Mutational analysis of a nanobody against an FAD-binding FR-type domain-containing protein

The target is an FAD-binding FR-type domain-containing protein from Bacteroidota.

Target sequence: MHEDIISIQQGKLIHIHQVNRHVYHLRIQSDDFKQLEYIPGFTMDIFLGDPNTQPNIDDRKYTIWNYEPIHQIIDVAICTFSNGKGANWVRTLEKGDTVYFKPPRGKLLLDDSADYYLMIGDITSLSHLYEINRNLPLNKKVFSFIYTYNQRDIFPDIDDSFPLDYYVINPLDPETIKNKIVSLLPDFEGEGIAYLLGDPNTVITLQNYFKNERNWNPKNLKAKPFWKEAK

Starting nanobody, numbered sequentially rather than by an antibody scheme: QVQLQESGGGLVQAGGSLRLSCAASGSTFDINVMGWYRQAPGKQRELVAVINGDLIYYADSVKGRFTISRDNAKNTVYLQMDSLRPEDTAVYYCNARDRFSPKEPYWGQGTQVTVSS

Computed backbone of the complex, before any changes:
């Protein structure tokens, strides 16, 4: 057996504010970020309390919205739509609180090898798409489609900008979303990579569309649901 | 290339109104996001309002007092500013983005708004 020791890291919550009714912006500073070999797209599993005193405490995976290595700061956006344990936990936080987490890592990473990019997701995946977009080389073409049922849930990128395209679709129906995307898709040249994030059913619908009807290589489809349907 | 020209700034008494305009010219076919930022002396530039497809967004400090609108035929965005306060005093900058090259925003040169008490 490998001696896999799961390290528990910690940091200080140096800033928290509610960006809109359902989204919190957290800024976490930690000495553990000093030597982080960061790749845009990393996530962080954050414990919903102190795992040293509560060894069975739940954790939640959050995308890293921004990493600032000079001051050793990570930003995360936490969506509270589910009103679950993560949402309840974030509402108890105050500046100065200690936050415990597993070392940042991830699989849904920036891949800057393509000529153009499709960036499709919902509010829960918006900060991930913001981070990927911000770290793409300037000359890459981007088609974006951020879907939501309510424009009030849209928030700006970390630099206080709105660099993507946003669409209000109510109700959120995977076929309606797909058909709208199809009507807007540009005729880009070269090889594409598609980030298909957010709503689970929409991710599946889009992944099948690009694979089966547009003959995209599956390796160029970066698909990941960002939440589960409630039981 | 896209050029942005703001107009409509000036001096106004507290409680008054101004209407800012920003006309986009040049290669404007793909301009999707337009909006307004402001910068007061000694402060960082802050977002005021944006219009982007289905999105209309306002900073909390201006909600209910400012209204953004867009005339797509003229490629012009407007900011109607009502119930002005001295803290609204700033240089107001128009901002625009190409929908397919979102990392290269365009900025206007700014228009001064001064609200006297």
């Amino acid at each position: 057996m490998h001696e896999d020791i799961i390290s528990i890291q910690q940091g200080k919550l140096i800033h928290i504010h509610q960006v809109n009714r359902h989204v919190y912006h957290l800024r976490i500073q930690s000495d553990d970020f000093k030597q982080l070999e960061y790749i845009p797209g990393f996530t962080m599993d954050i414990f919903l309390g102190d795992p040293n005193t509560q060894p069975n405490i739940d954790d939640r995976k959050y995308t890293i919205w921004n990493y600032e290595p000079i001051h050793q700061i990570i930003d995360v956006a936490i969506c509270t739509f589910s009103n679950g344990k993560g949402a309840n936990w974030v509402r108890t936080l105050e500046k100065g609180d200690t936050v415990y987490f597993k070392p940042p890592r991830g699989k849904l990473l920036l891949d800057d090898s393509a000529d153009y990019y499709l960036m499709i997701g919902d509010i829960t995946s918006l900060s991930h798409l913001y981070e990927i977009n911000r770290n793409l080389p300037l000359n890459k073409k981007v088609f974006s489609f951020i879907y939501t049922y309510n424009q009030r849930d849209i928030f700006p990128d970390i630099d206080d900008s709105f660099p993507l395209d946003y669409y209000v679709i109510n109700p959120l129906d995977p076929e309606t979303i797909k058909n709208k995307i199809v009507s807007l898709l540009p005729d880009f040249e070269g090889e594409g990579i598609a980030y298909l994030l957010g709503d689970p059913n929409t991710v599946i619908t889009l992944q099948n569309y690009f694979k089966n009807e547009r003959n995209w290589n599956p390796k160029n489809l970066k698909a990941k649901p960002f939440w589960k349907e409630a039981k | 290339q896209v050029q942005l020209q703001e107009s409509g700034g000036g001096l106004v008494q507290a409680g008054g109104s101004l209407r800012l305009s920003c006309a986009a010219s040049g290669s404007t076919f793909d301009i999707n996001v337009m909006g307004w930022y402001r910068q007061a002396p000694g402060k960082q530039r802050e977002l005021v309002a944006v219009i982007n497809g289905d999105l209309i967004y306002y900073a909390d400090s201006v909600k209910g007092r400012f209204t953004i609108s867009r005339d797509n035929a003229k490629n012009t965005v407007y900011l109607q500013m009502d119930s002005l306060r001295p803290e609204d005093t700033a240089v107001y900058y128009c901002n625009a983005r190409d929908r397919f090259s979102p990392k290269e925003p365009y900025w206007g040169q700014g228009t001064q708004v001064t609200v006297s008490s």

All structures and binding outcomes described here are computed predictions, not measurements.

The first mutant carries P105A, at a CDR3 proline that has no stable contact with the target. It is predicted to associate more readily than the starting design and becomes the incumbent, the design on which further mutations are made. A105 also lies clear of the target, so contacts do not explain the gain; removing proline's backbone constraint may help the loop settle.

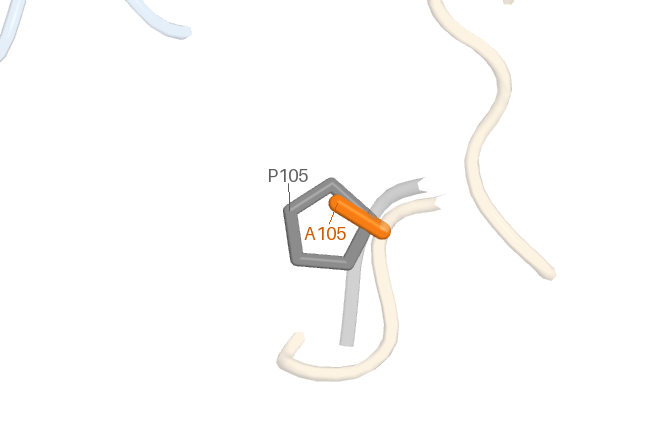
P105A, with the old side chain in gray and the new in orange; target residues, blue in other close-ups, are too distant to appear. Here and below, any dashes link polar atoms that lie close in one sampled model; only those that persist from model to model count as bonds in the text.

D54S and Y57F in CDR2 are combined with K103W in CDR3. D54 hydrogen-bonds to the backbone of target V168 and forms a salt bridge with target K180, Y57 rests against target F162, and K103 bonds to the backbone of target R134 and L136. Together the mutations greatly loosen predicted binding and are discarded. The mutant cannot be placed reliably on the target. Tryptophan may fit poorly where lysine donates hydrogen bonds, but its effect is not isolated.

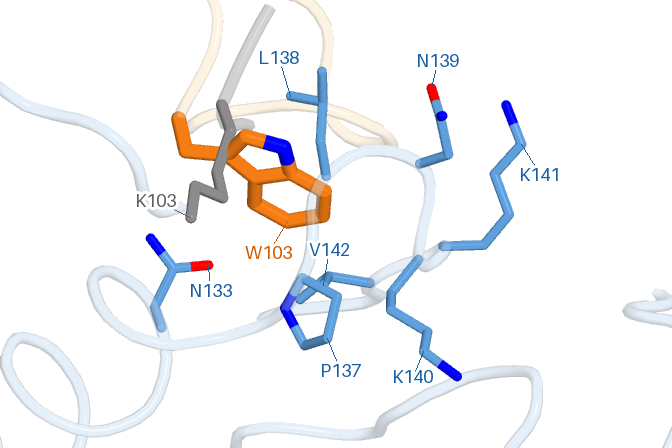
K103W superposed on the incumbent's pose, near target N133, L138 and K140.

S101R replaces a CDR3 serine that hydrogen-bonds to target K141. According to the model, binding is essentially unaffected, and the incumbent stands. R101 lies against target K141 without the hydrogen bond, suggesting that this bond is dispensable.

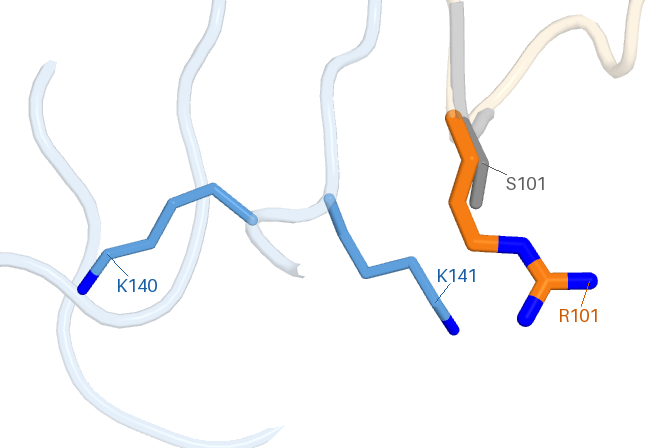
S101R beside target K140 and K141.

V33S and E104I alter two peripheral residues: V33 in CDR1 grazes target F162 and L164, and E104 in CDR3 grazes target N139. The pair is predicted to enhance binding and is carried forward. S33 only brushes target F162 and I104 has no lasting partner, while binder Y37 and P102 lose contacts with target D160 and P163, respectively. These changes do not account for the gain.

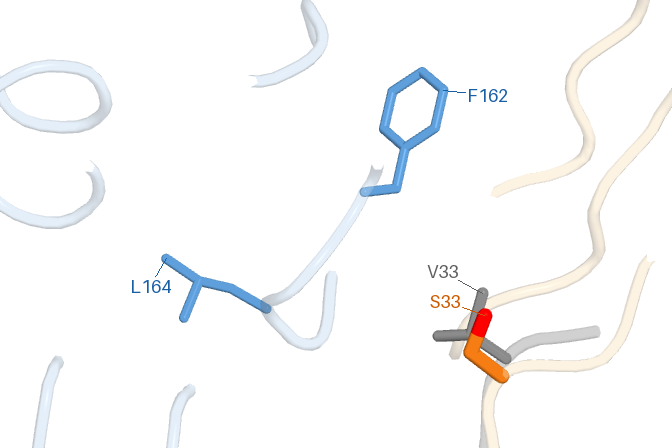
V33S beside target F162 and L164.

Y57H and R97T change the tyrosine on target F162 and a CDR3 arginine that lies against target P163 and bonds to its backbone. The computed outcome is negative for binding, and neither is kept. H57 still meets target F162, and binder K103 gains a bond to the backbone of target N133, but T97 disengages. Threonine is probably too short to stand in for arginine, although H57 may share the cost.

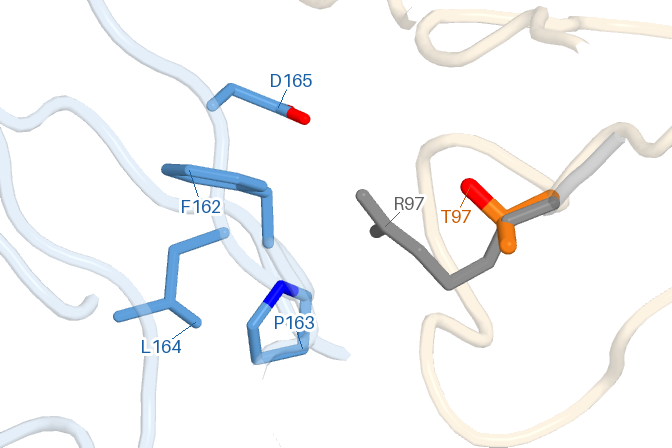
R97T near target F162, P163 and L164.

S101R is tried again in the updated incumbent, where serine still bonds to target K141. The mutant is predicted to associate about as readily as the incumbent and is not adopted. R101 again leans on target K141, and binder R97 loses its backbone bond to target P163, which suggests that this bond also contributes little.

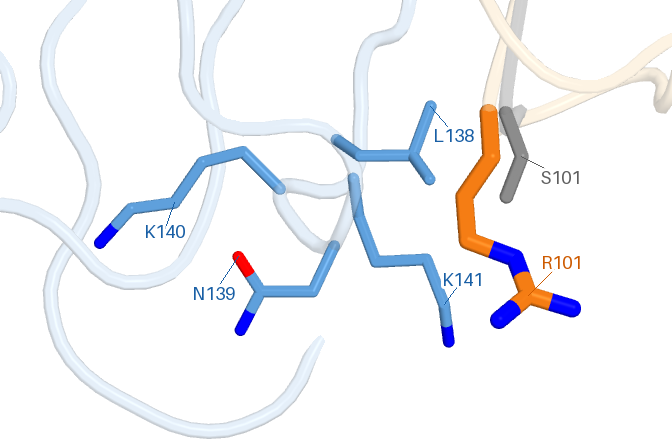
S101R alongside target L138, N139, K140 and K141.

V50I, Y57L and F100Y are introduced together. V50 and Y57 in CDR2 both touch target F162, while F100 in CDR3 pairs its backbone with target V142 and sets its ring against target F143, P186 and F188. The combination loosens modelled binding and is dropped. I50 and L57 retain contact with target F162, but Y100 loses target F143, and binder K103 loses target L138. The added hydroxyl may suit the nonpolar patch poorly, or the altered fit around target F162 may be responsible.

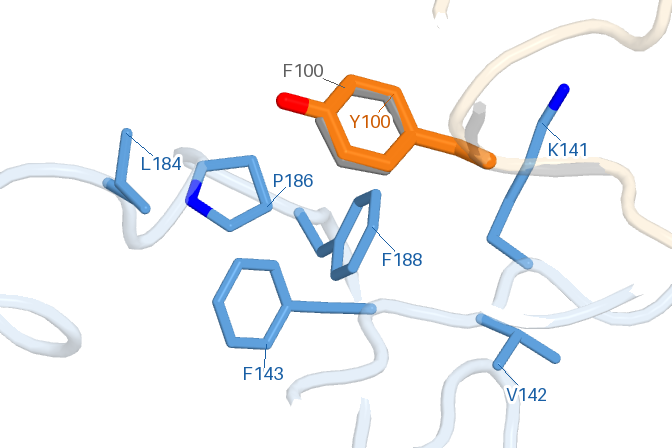
F100Y among target V142, F143, P186 and F188.

Another mutant combines N52F and I56L in CDR2 with S101A. N52 bonds to the backbone of target F162 and L164 and touches target Y166, the I56 backbone bonds to target Q151, and S101 bonds to target K141. In the model, binding is about unchanged, so the incumbent remains. F52 nestles against target I154, F162 and Y166, L56 disengages, and A101 skims target K140. Binder N32 and Y37 gain hydrogen bonds as D54 loses some. Nonpolar contact and the new bonds plausibly offset the losses.

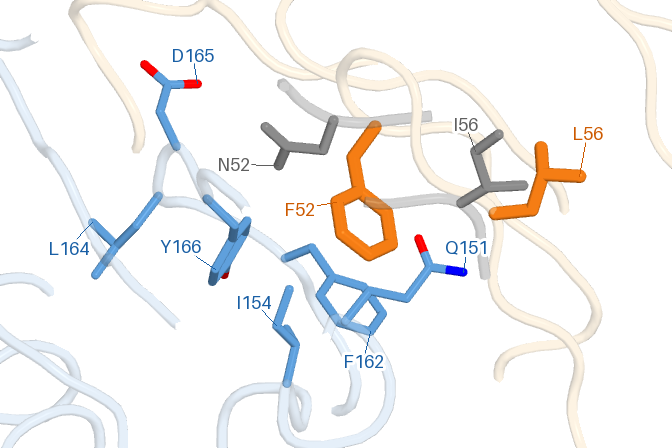
N52F and I56L near target Q151, I154, F162 and Y166.

D54E, D98F and K103R are made together. D54 contacts target Y166 through V168 and pairs with target K180, D98 in CDR3 has no stable partner, and K103 bonds to the backbone of target R134 and L136. The prediction is enhanced binding, and this mutant becomes the incumbent. R103 extends along target N133, R134, L136 and L138, hydrogen-bonding to target N133 and the backbone of target P137 and K140. E54 merely grazes target Q151, F98 remains unengaged, and binder Y37 and P102 recover their contacts with target D160 and P163. Arginine's broad, donor-rich tip suits a loop offering backbone carbonyls and is a plausible source of the gain, though no mutant isolates it.

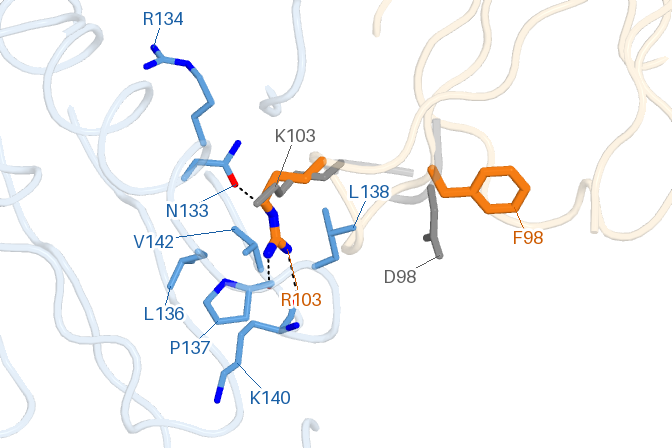
K103R and D98F, with target N133, R134, P137, L138 and K140.

L55R replaces a CDR2 leucine seated against target I154, F162 and Y166. The computed effect on binding is strongly negative, and leucine stays. The nanobody shifts, R55 retains only target F162, and binder N52 loses its hydrogen bonds and its contact with target Y166. This hydrophobic patch probably cannot accommodate the charge without displacing CDR2.

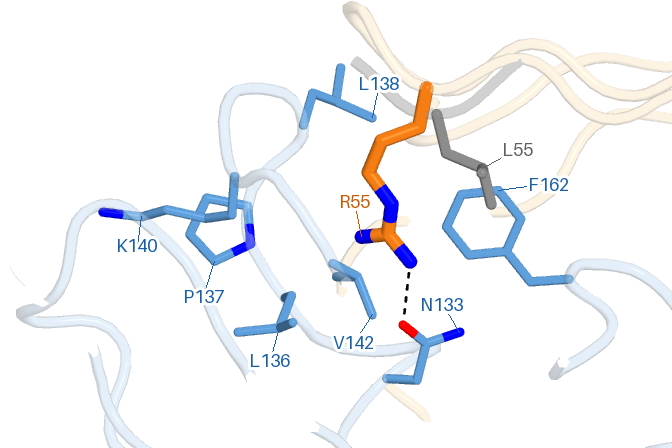
L55R, with the old binder laid onto the new pose and target residues including L138, V142 and F162.

R99Y, F100I and P102M all fall in CDR3. R99 lightly touches target D165, F100 covers target F143, P186 and F188, and P102 meets target N133, V142 and P163. The mutant is predicted to associate far less readily and is set aside. No dependable pose emerges. Losing the aromatic ring or the rigid proline could unseat the loop, but the effects cannot be separated.

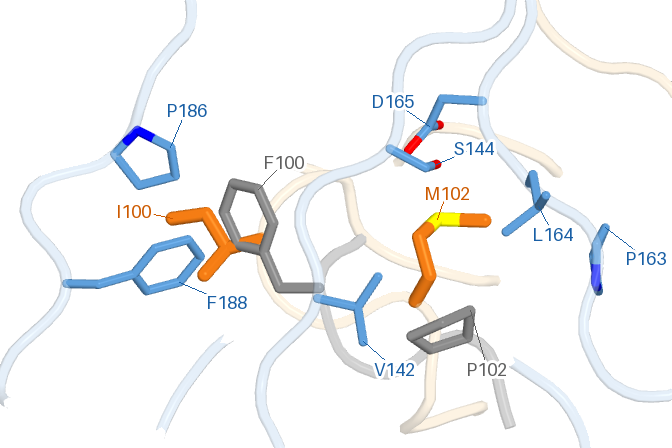
F100I and P102M, with target V142, P163, P186 and F188.

R97T is now made alone, at an arginine that touches target P163 but no longer bonds to its backbone. Engineered into the incumbent, it greatly loosens predicted binding and is rejected. T97 loses hold of the target, and binder P102 parts from target N133, V142 and P163, although R103 gains contacts. The long side chain of R97 appears both to cover target P163 and to help position the rest of CDR3.

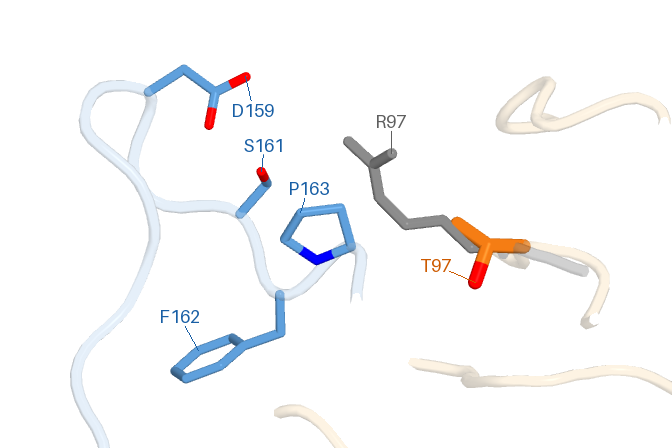
R97T near target D159, S161, F162 and P163.

N32L, V50L and P102W span the three CDRs. N32 hydrogen-bonds to target D165, V50 touches target F162, and P102 sits among target N133, V142 and P163. According to the model, binding decreases sharply, and the incumbent is retained. The pose is too uncertain to assign contacts. Tryptophan may overfill the space occupied by proline, and L32 cannot form asparagine's side-chain hydrogen bond.

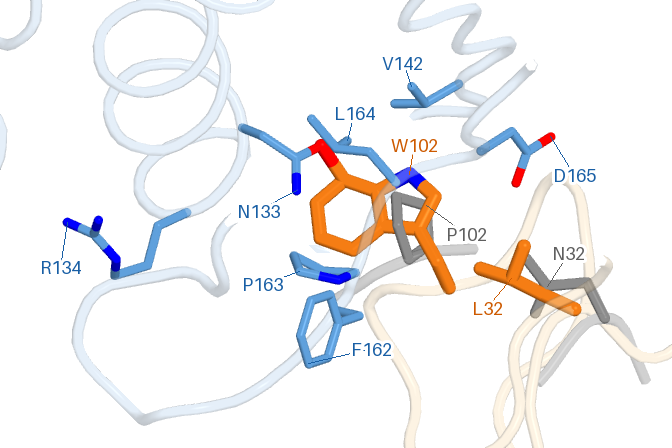
P102W and N32L, with target N133, V142, P163 and D165.

Y57T exchanges the tyrosine on target F162 for a small, branched residue. It is predicted to reduce binding greatly and is not kept. T57 still touches target F162, while binder P102 loses target N133. Simply reaching target F162 seems insufficient, and the broad tyrosine ring may supply a fit that threonine lacks.

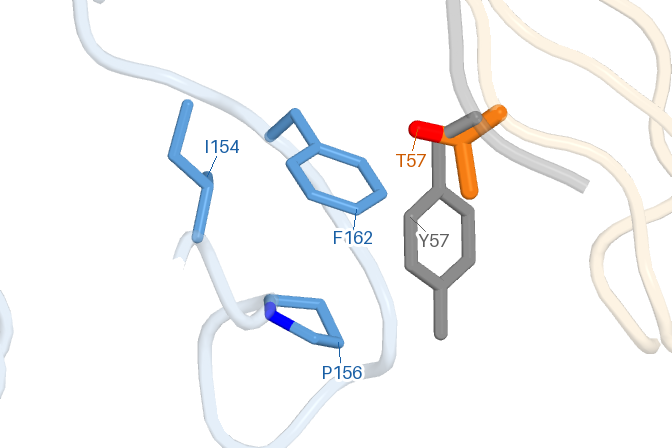
Y57T near target I154, P156 and F162.

S33A, S101E and I104E affect residues in only glancing contact with target F162, K141 and L138, respectively. The computed outcome is strongly negative for binding, and the incumbent stands. No reliable pose is obtained, and the slight original contacts do not explain so large a loss.

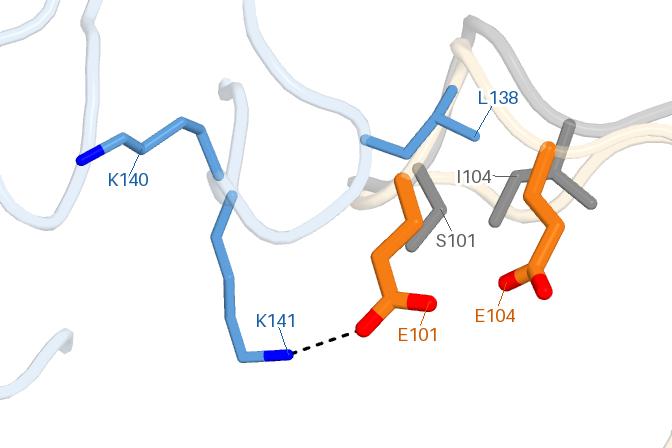
S101E and I104E beside target L138, K140 and K141.

S33A and I104E are then combined with S101R, at the same lightly engaged positions. This mutant is also predicted to associate far less readily, lacks a reliable pose and is discarded. Because either charge at binder position 101 gives this result, and S101R alone is neutral in earlier backgrounds, S33A or I104E is the likelier cause. The starting design accommodates E104, however, so any penalty from it may depend on context.

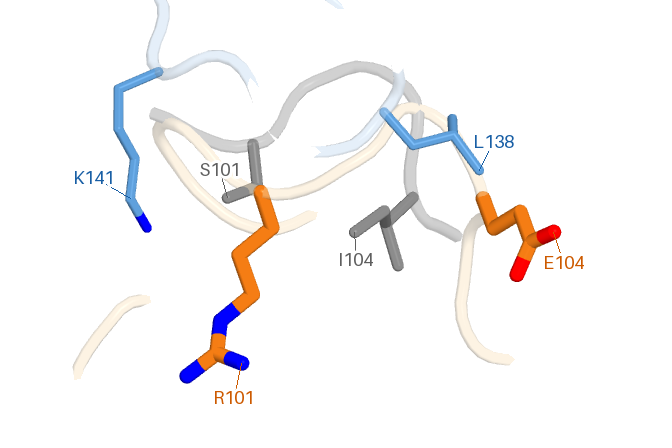
S101R and I104E superposed on the incumbent's pose, beside target L138 and K141.

The best design carries V33S, D54E, D98F, K103R, E104I and P105A. It is predicted to bind far better than the starting nanobody, with a confidently modelled interface.

Final sequence: QVQLQESGGGLVQAGGSLRLSCAASGSTFDINSMGWYRQAPGKQRELVAVINGELIYYADSVKGRFTISRDNAKNTVYLQMDSLRPEDTAVYYCNARFRFSPRIAYWGQGTQVTVSS

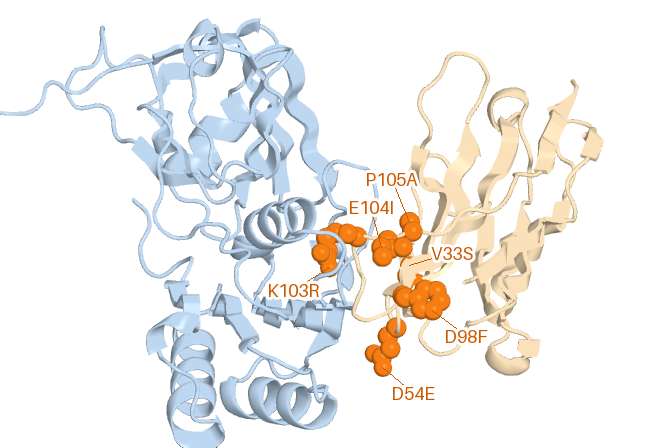
The final complex, with the target in pale blue, the binder in pale orange and side chains that differ from the start as orange spheres.

The predictions favor a binder that surrounds target F162 with nonpolar and aromatic side chains, here framework L47 and CDR2 V50, L55 and Y57, with L55 also reaching target I154 and Y166. In CDR3 they favor the long R97 and compact P102 against target P163, phenylalanine at position 100 against target F143, P186 and F188, and arginine at position 103 donating hydrogen bonds to the target segment from N133 to K140. Single mutations support L55, Y57 and R97 directly, whereas the other preferences rest on contacts and combined mutations. Binder N32, Y37 and N52 add hydrogen bonds along target D160 to D165, although phenylalanine is tolerated at position 52 in one combination, and position 101 accepts arginine in two backgrounds.

The predictions disfavor a positive charge at binder position 55, shortening of Y57 or R97 to threonine and, less certainly, bulky replacements for P102. They also favor retaining S33, I104 and A105, since changes involving these positions alter modelled binding despite little direct contact with the target.